Biochemist: The target is a 4'-phosphopantetheinyl transferase family protein from Eubacteriales.

Target sequence: MPVLYGRTDGGAAARLLSYALQQTYGIAALPETARLPGGKPWFPAHPHIHFSISHSGPLVLCAVGDAPLGVDIELIRPRRAGLPRCVLSQGEYTWFEARGCNWEDFYTLWTLKEGRCKYTGRGLDCSPAGLSVPLLEPGDGSTLDNLSFRAYGSSAWRAALCAAAPAALPPSIVWLDYASLETVRFS

Starting antibody Fv: VH: EVQLVESGGGLVQPGRSLRLSCAASGFTFSLSDMHWVRQAPGKGLEWVSGILFGSPTPDYADSVKGRFTISRDNAKNSLYLQMNSLRAEDTALYYCAKTDFGIKYSGDGSDYWGQGTLVTVSS VL: DIQMTQSPSSLSASVGDRVTITCRASQSISNYLNWFQHKPGKAPKLLIYGASNLQSGVPSRFSGSGSGTDFTLTISSLQPEDFATYYCQQFYRSGIFTFGQGTKLEIK

Predicted starting complex, target first:
């Protein structure tokens, strides 16, 4: 099962990845990375360990696991009024409209699409608008097209995790207490 | 907000060395891909070197390979360019840049550039 | 190496004109092309990423098109603040960039 760590104050994101690797795989130092053709970073020395990182404002989210995965987190903010019709499929838009056309639901679907895109590692050759995703509420998970999805959220943000199916996805994000890290000097 | 402040430029003789620094703030430096780009007087933009998040192997333009070394210190949010065996053609305004080009694998998708530091290589 | 050739090297145009600048890559770079604006005394500014995506805060009069080897930047109605040099830039291989030679746009 992938593990999902987050921080709310933007700092020390490489330490977040190092922490996740140490806790899950016992790796003491951040491994060297290389890039797939689409720009996705990976660990040549640990090809069976996969990770994904996402930022939005002060929020940082990091997932690690044994299979390819993608994660996305977004602060909820108003967008141009036509955006949902441009990016949502007819079925997705029907669901969105039936629930009141709110930006919370838009970002749930958008983060699922971004997470799926990042899972592929195709970079700019992947369009989130062209990808199907399950219709979820924060906390829910489902499978689609042999992929496992889970949605997460608060009043201020939405996030999603996509991984190769079958995968049990974590029910919540492990938010690291910044007080613990703030008292430790990283020199 | 986001700031990139280059320093360490100046007048140097050919064959000598100079070290540029770029102090970063307002973004997650340790997860960002960083680059040096230069512009010689009367010329266009030329990419010099790049260092990607987590990558041990920086990349260099052929014109500087073997003479310049890019490095980063994530604890100090700083990017460096060590320039050895300087030549007259290295005379340029050197920019520090954070570049994601809308891609959010490790960074936030944003792009920012410093105002540059001038290096003049002249006898 | 991937070489980028811009056309024209310079041009003059009036406020309100439609301006088109082209960029050709020496090999296919898919859509891994950016357009930058560079004004004297300022840092370069990203306008278009991935051939056609408008960067946040960039006016909608700027647009990009193309894929593979041939790319175009269009300014639909030229404004006085658009006086600048414009660069295309490829990033097809991670961590390595190449800029075109630039196109100087002068406003009459």
């Amino acid at each position: 099962m992938p593990v999902l760590y987050g921080r709310t104050d933007g700092g020390a994101a490489a330490r977040l990845l190092s922490y996740a690797l140490q806790q899950t795989y016992g790796i003491a130092a951040l491994p060297e990375t290389a890039r797939l053709p689409g720009g996705k970073p990976w660990f040549p020395a640990h090809p069976h360990i996969h990770f994904s990182i996402s930022h939005s404002g002060p929020l940082v989210l990091c997932a690690v696991g044994d299979a390819p995965l993608g994660v996305d987190i977004e602060l909820i903010r108003p967008r141009r009024a036509g955006l949902p019709r441009c990016v949502l499929s007819q079925g997705e838009y029907t669901w969105f409209e039936a629930r009141g056309c709110n930006w919370e639901d838009f970002y749930t679907l958008w983060t699922l699409k971004e997470g799926r895109c990042k899972y592929t590692g195709r970079g700019l050759d992947c369009s989130p608008a062209g990808l199907s995703v399950p219709l979820l509420e924060p906390g829910d998970g489902s499978t689609l097209d042999n992929l496992s999805f889970r949605a997460y959220g608060s009043s201020a943000w939405r996030a999603a995790l996509c991984a190769a199916a079958p995968a049990a996805l974590p029910p919540s994000i492990v938010w690291l207490d910044y007080a613990s890290l703030e008292t430790v000097r990283f020199s | 907000e986001v700031q990139l402040v280059e320093s360490g430029g100046g007048l140097v003789q050919p064959g000598r060395s100079l070290r540029l620094s770029c102090a970063a703030s307002g973004f997650t430096f340790s997860l960002s891909d960083m680059h040096w780009v230069r512009q010689a007087p009367g010329k266009g933009l030329e990419w010099v070197s790049g260092i990607l998040f987590g990558s041990p192997t920086p990349d260099y333009a052929d014109s500087v390979k073997g003479r310049f070394t890019i490095s980063r210190d994530n604890a100090k949010n700083s990017l460096y360019l060590q320039m050895n065996s300087l030549r007259a053609e290295d005379t340029a305004l050197y920019y520090c840049a954070k570049t994601d080009f809308g891609i959010k694998y490790s960074g936030d998708g944003s792009d920012y550039w410093g105002q540059g530091t001038l290096v003049t290589v002249s006898s | 190496d991937i070489q980028m050739t811009q056309s024209p090297s310079s041009l003059s145009a009036s406020v309100g004109d439609r301006v088109t600048i082209t960029c050709r890559a020496s090999q296919s770079i898919s859509n891994y092309l950016n357009w930058f604006q560079h004004k004297p005394g300022k840092a370069p500014k990203l306008l278009i990423y991935g051939a056609s995506n408008l960067q946040s805060g960039v006016p909608s009069r700027f647009s990009g098109s193309g894929s593979g080897t041939d790319f175009t930047l269009t300014i639909s109605s030229l404004q006085p603040e658009d006086f600048a040099t414009y660069y295309c830039q490829q990033f097809y291989r991670s961590g390595i960039f190449t800029f075109g030679q630039g196109t100087k746009l002068e406003i009459k």

Where is the site?

Structural biologist: It spans helices, strands and loops, including the target's Ala13, Arg35, His55 and Lys118. Numbering runs sequentially along each chain, and antibody residues are marked heavy-chain or light-chain. All structures and outcomes here are model predictions, plausible but untested by experiment.

Biochemist: Does changing heavy-chain leucine 31 to glutamine and light-chain tyrosine 32 to glycine enhance affinity?

Structural biologist: No, predicted affinity is comparable, so the baseline stays. The leucine lies against the target's Ala13, Ala14, Ile53 and His55, and the tyrosine against Leu124. The mutant sits differently, with glutamine on Trp175 and glycine making no lasting contact, so neither replacement can be judged alone.

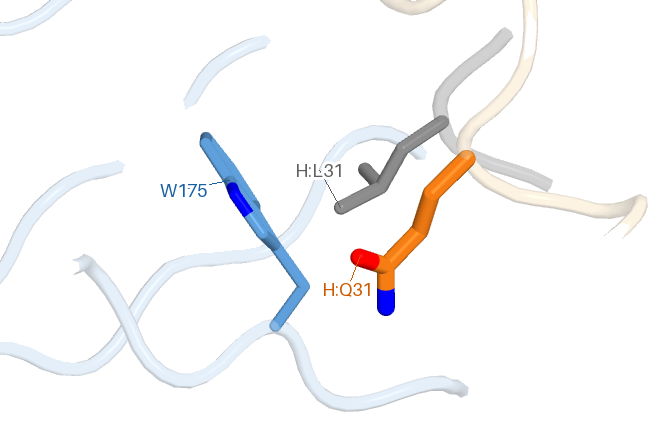
Heavy-chain leucine 31 to glutamine near Trp175, overlaid on the new pose, with the old side chain gray, the new orange and the target blue. In every panel, a dashed line is a polar contact in that particular model; the discussion ignores those that don't recur across predictions.

Biochemist: Do heavy-chain proline 56 to serine and serine 106 to leucine damage the interface?

Structural biologist: No, they likely benefit binding, and both enter the baseline. The proline rests on the target's Glu32, whereas the new serine hydrogen-bonds to it. In a shifted pose, heavy-chain position 106 trades a backbone hydrogen bond with His55 for one with Glu114, and its leucine packs against Trp110, Lys113, Glu114, Cys117 and Pro128. Either replacement could be responsible.

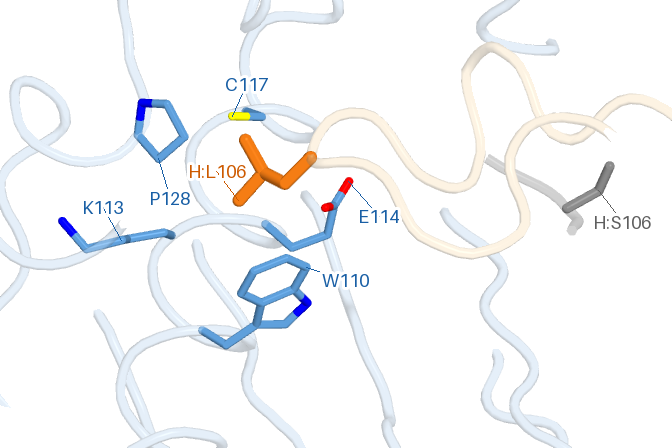
Heavy-chain serine 106 to leucine, overlaid on the new pose, with Trp110, Glu114 and Cys117.

Biochemist: Does light-chain tyrosine 32 to serine reduce binding?

Structural biologist: Yes, it reduces predicted binding. The ring covers the target's Pro37, Gly38 and Leu124, while serine only grazes Gly38. Lost packing probably matters in this pose, though the earlier glycine mutant holds up in another.

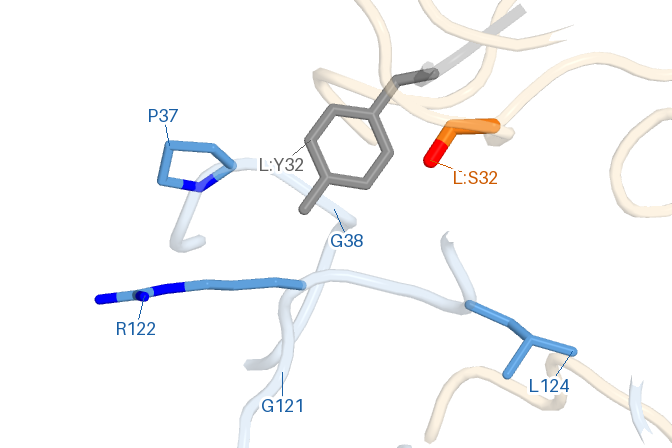
Light-chain tyrosine 32 to serine, with Pro37, Gly38 and Leu124.

Biochemist: Is heavy-chain leucine 31 to isoleucine a gain, a loss or neutral?

Structural biologist: A predicted gain, and it carries forward. The baseline leucine touches the target's Ala13 and Ile53; isoleucine adds His55, perhaps because its branching fits better. The pose also shifts, bringing heavy-chain Phe101 onto the target's Gly38, Gly39 and Lys40.

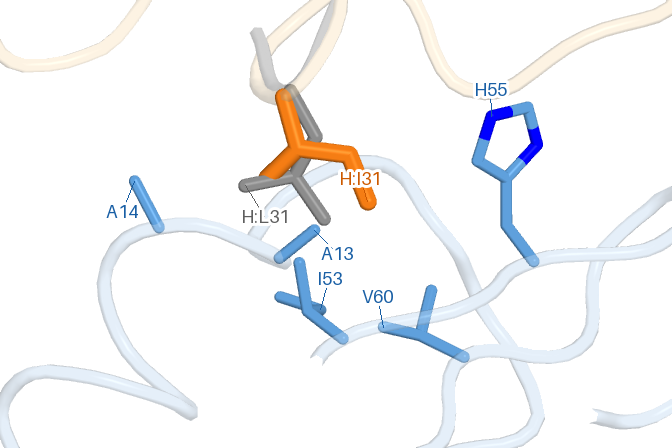
Heavy-chain leucine 31 to isoleucine, with Ala13, Ile53 and His55.

Biochemist: Do heavy-chain threonine 28 to glutamine and threonine 57 to tyrosine enhance affinity?

Structural biologist: No, predicted affinity is greatly diminished. The first threonine packs against the target's His55 and hydrogen-bonds to it through its backbone; the second just brushes Glu32. Both replacements add bulk, but the mutant has no reliable placement, so the cause is unclear.

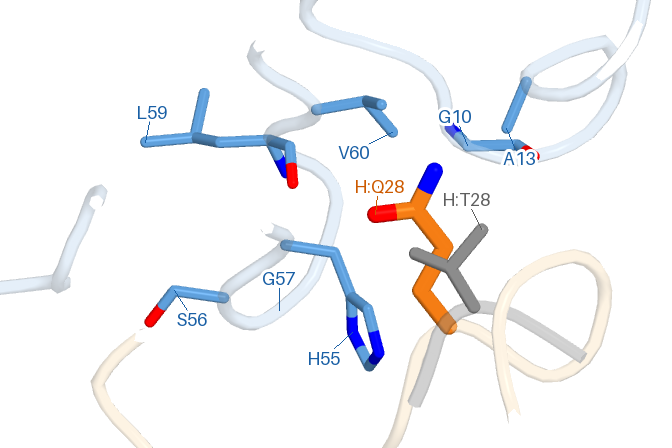
Heavy-chain threonine 28 to glutamine, laid onto the baseline pose, with Ala13 and His55.

Biochemist: Would heavy-chain leucine 106 to tyrosine harm the interface?

Structural biologist: Yes, binding likely suffers. In the current pose, leucine nestles against the target's Arg79, Leu83, Phe106 and Trp110. Tyrosine ends up at Arg35 and Pro41 instead, hydrogen-bonding to the arginine. Its larger, polar-tipped ring may not fit the leucine's largely hydrophobic patch.

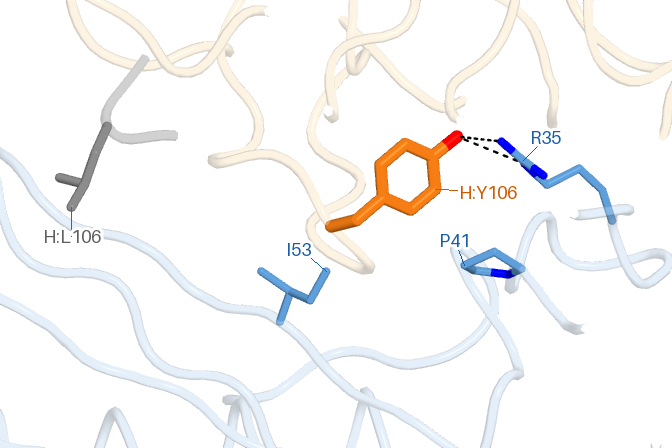
Heavy-chain leucine 106 to tyrosine, overlaid on the new pose, with Arg35, Pro41 and Ile53.

Biochemist: Does heavy-chain phenylalanine 101 to methionine weaken binding?

Structural biologist: Yes, in the model it does. The ring lies across the target's Gly38, Gly39, Lys40, Lys118 and Gly121, while methionine scarcely reaches Gly38 and Gly39. A flat ring probably suits this glycine-rich surface better. As the pose shifts, heavy-chain Ile103 also leaves the target's Trp110 and Glu114.

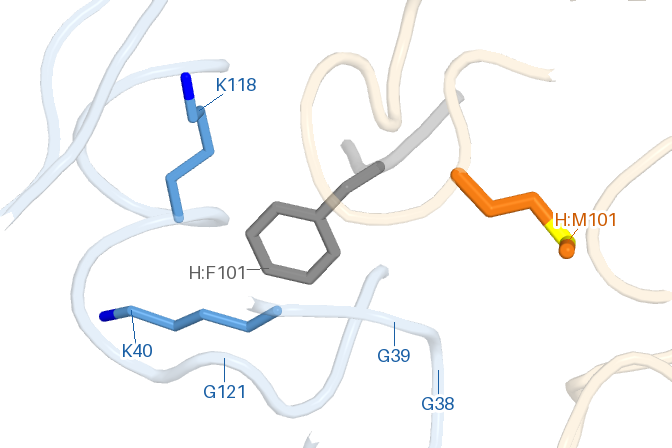
Heavy-chain phenylalanine 101 to methionine, with Gly38, Gly39, Lys40 and Lys118.

Biochemist: Gain, loss or neutral for heavy-chain serine 56 to glycine with isoleucine 103 to arginine?

Structural biologist: A large predicted loss. The serine hydrogen-bonds to the target's Glu32, and the isoleucine packs against Trp110, Glu114 and Cys117. Removing a hydroxyl or putting a charge into that packing could each hurt, but the model cannot place this mutant with confidence.

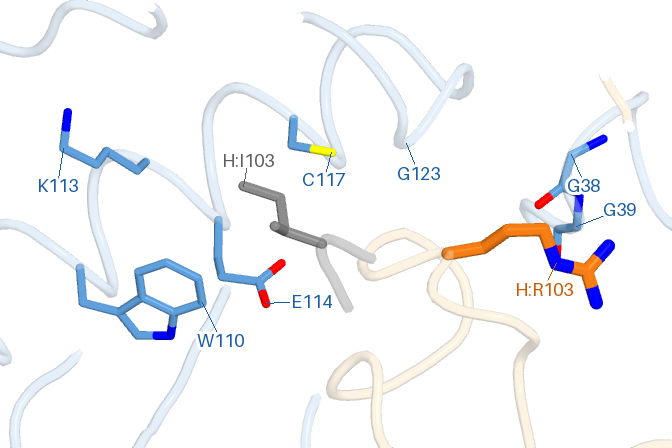
Heavy-chain isoleucine 103 to arginine, laid onto the baseline pose, with Trp110, Glu114 and Cys117.

Biochemist: Does heavy-chain isoleucine 31 to serine improve affinity?

Structural biologist: No, predicted affinity falls sharply. Isoleucine packs against the target's Ala13, Ile53 and His55; serine only skims Ala13 and His55, and the pose moves. This spot seems to reward nonpolar bulk, and the earlier glutamine does not occupy it at all.

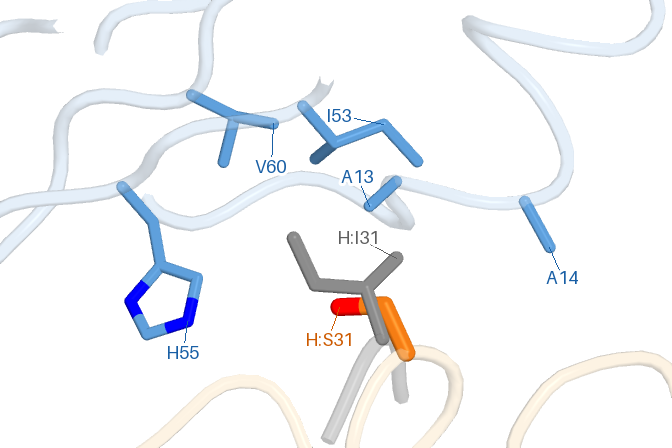
Heavy-chain isoleucine 31 to serine, with Ala13, Ile53 and His55.

Biochemist: Do heavy-chain serine 56 to leucine and leucine 106 to threonine damage the interface?

Structural biologist: Yes, binding likely suffers badly. The new leucine touches the target's Glu32 without the serine's hydrogen bonds. In a shifted pose, threonine gives up the patch around Leu83 and Trp110 for a backbone hydrogen bond to His55. Either loss could explain it.

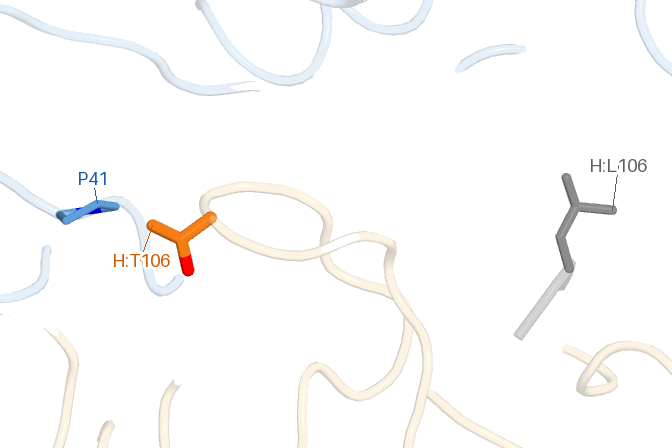
Heavy-chain leucine 106 to threonine, overlaid on the new pose, with Pro41.

Biochemist: Does heavy-chain serine 30 to aspartate reduce binding?

Structural biologist: No, it increases predicted binding and joins the baseline. Serine hardly meets the target's Gly10, Ala13 and Ala14, whereas aspartate packs against both alanines and hydrogen-bonds to their backbone. They lie near the start of a helix, where free amide groups typically welcome a carboxylate. The pose shifts too: heavy-chain Phe101 leaves the target's Gly38, and heavy-chain Gly102 forms a backbone hydrogen bond there.

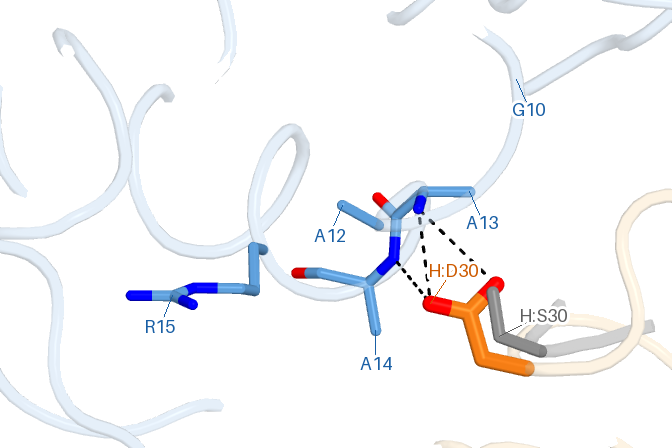
Heavy-chain serine 30 to aspartate, with Gly10, Ala13 and Ala14.

Biochemist: How would you label heavy-chain aspartate 33 to glutamate: gain, loss or neutral?

Structural biologist: A large predicted loss, although both form a salt bridge with the target's Arg35. The extra length may disturb neighbors: heavy-chain Phe53 loses its backbone hydrogen bond to Arg35, and heavy-chain Gly102 and light-chain Phe91 lose theirs to Gly38.

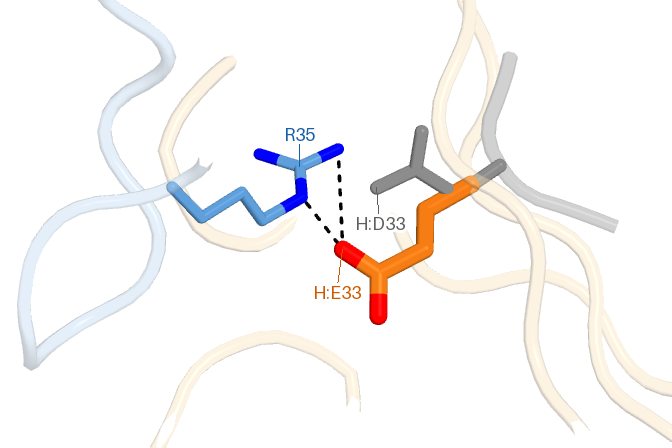
Heavy-chain aspartate 33 to glutamate, with Arg35.

Biochemist: Does heavy-chain phenylalanine 53 to leucine enhance affinity?

Structural biologist: No, predicted affinity is much diminished. Phenylalanine packs against the target's Ala14, Leu17 and Leu30, and its backbone hydrogen-bonds to Thr33 and Arg35. Leucine keeps only the Thr33 bond, so it is probably too small for this hydrophobic pocket.

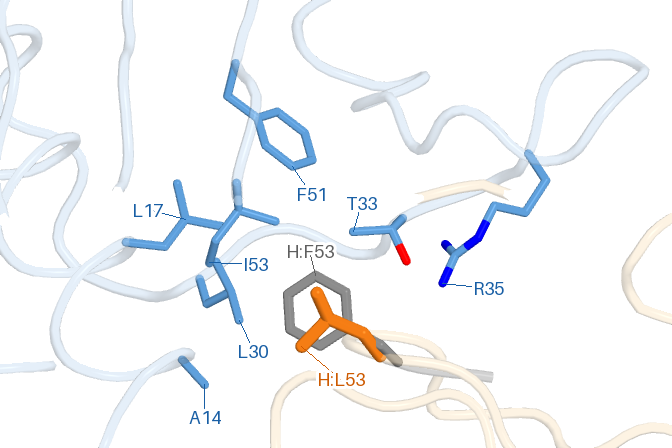
Heavy-chain phenylalanine 53 to leucine, with Ala14, Leu17, Leu30, Thr33 and Arg35.

Biochemist: Would heavy-chain aspartate 30 to leucine hurt the interface?

Structural biologist: Yes, binding likely suffers severely. Leucine still touches the target's Ala14, but its side chain cannot accept hydrogen bonds from the Ala13 and Ala14 backbone, and the pose shifts. That suggests aspartate's value lies in its carboxylate more than its size.

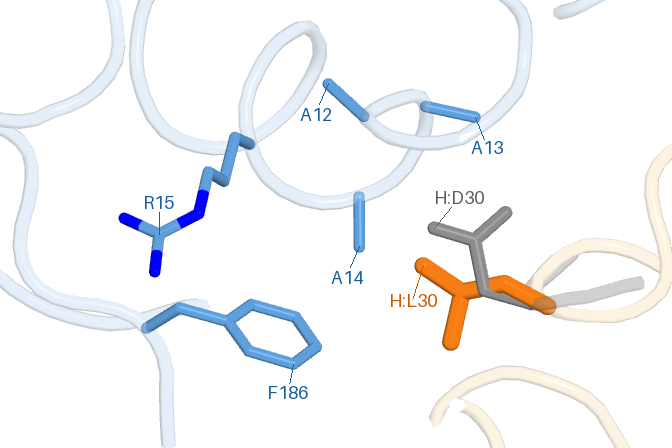
Heavy-chain aspartate 30 to leucine, with Ala13, Ala14 and Arg15.

Biochemist: Which design comes out best?

Structural biologist: The one carrying heavy-chain Asp30, Ile31, Ser56 and Leu106. It is predicted to bind far better than the start, with a confidently modelled interface.

Final sequence: VH: EVQLVESGGGLVQPGRSLRLSCAASGFTFDISDMHWVRQAPGKGLEWVSGILFGSSTPDYADSVKGRFTISRDNAKNSLYLQMNSLRAEDTALYYCAKTDFGIKYLGDGSDYWGQGTLVTVSS VL: DIQMTQSPSSLSASVGDRVTITCRASQSISNYLNWFQHKPGKAPKLLIYGASNLQSGVPSRFSGSGSGTDFTLTISSLQPEDFATYYCQQFYRSGIFTFGQGTKLEIK

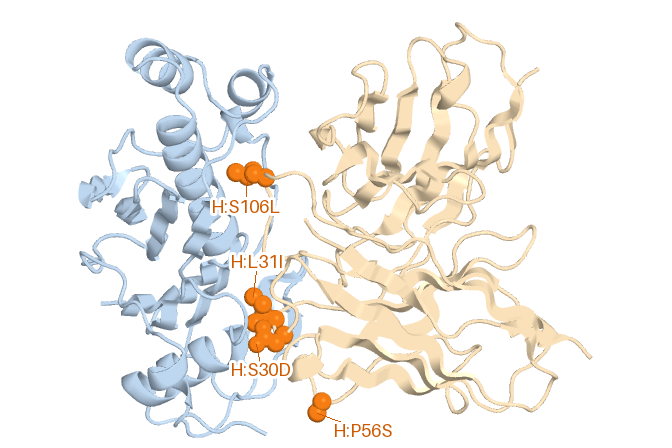
The final complex, with the target pale blue, the antibody pale orange and the changed side chains as orange spheres.

Biochemist: So what does this target want from a binder?

Structural biologist: The predictions favor heavy-chain Asp30 against the backbone of the target's Ala13 and Ala14, heavy-chain Ile31 against Ile53 and His55, and heavy-chain Asp33 paired with Arg35. They favor aromatic rings at heavy-chain Phe53, beside Leu17 and Leu30, and light-chain Tyr32, over Pro37 and Gly38.

Heavy-chain Ser56 hydrogen-bonds to Glu32, and heavy-chain Leu106 finishes against Lys113, Glu114, Leu124 and Pro128. Their benefit is established only as a pair, and the loop bearing the leucine moves between models. In that loop, heavy-chain Lys104 forms salt bridges with the target's Asp72 and Glu74, though no mutant tests it.

The predictions argue against shrinking the hydrophobic anchors and, on the heavy chain, against leucine at 30, glutamate at 33, methionine at 101 and tyrosine at 106. Even a replacement that preserves charge or hydrophobicity needs the right length and shape.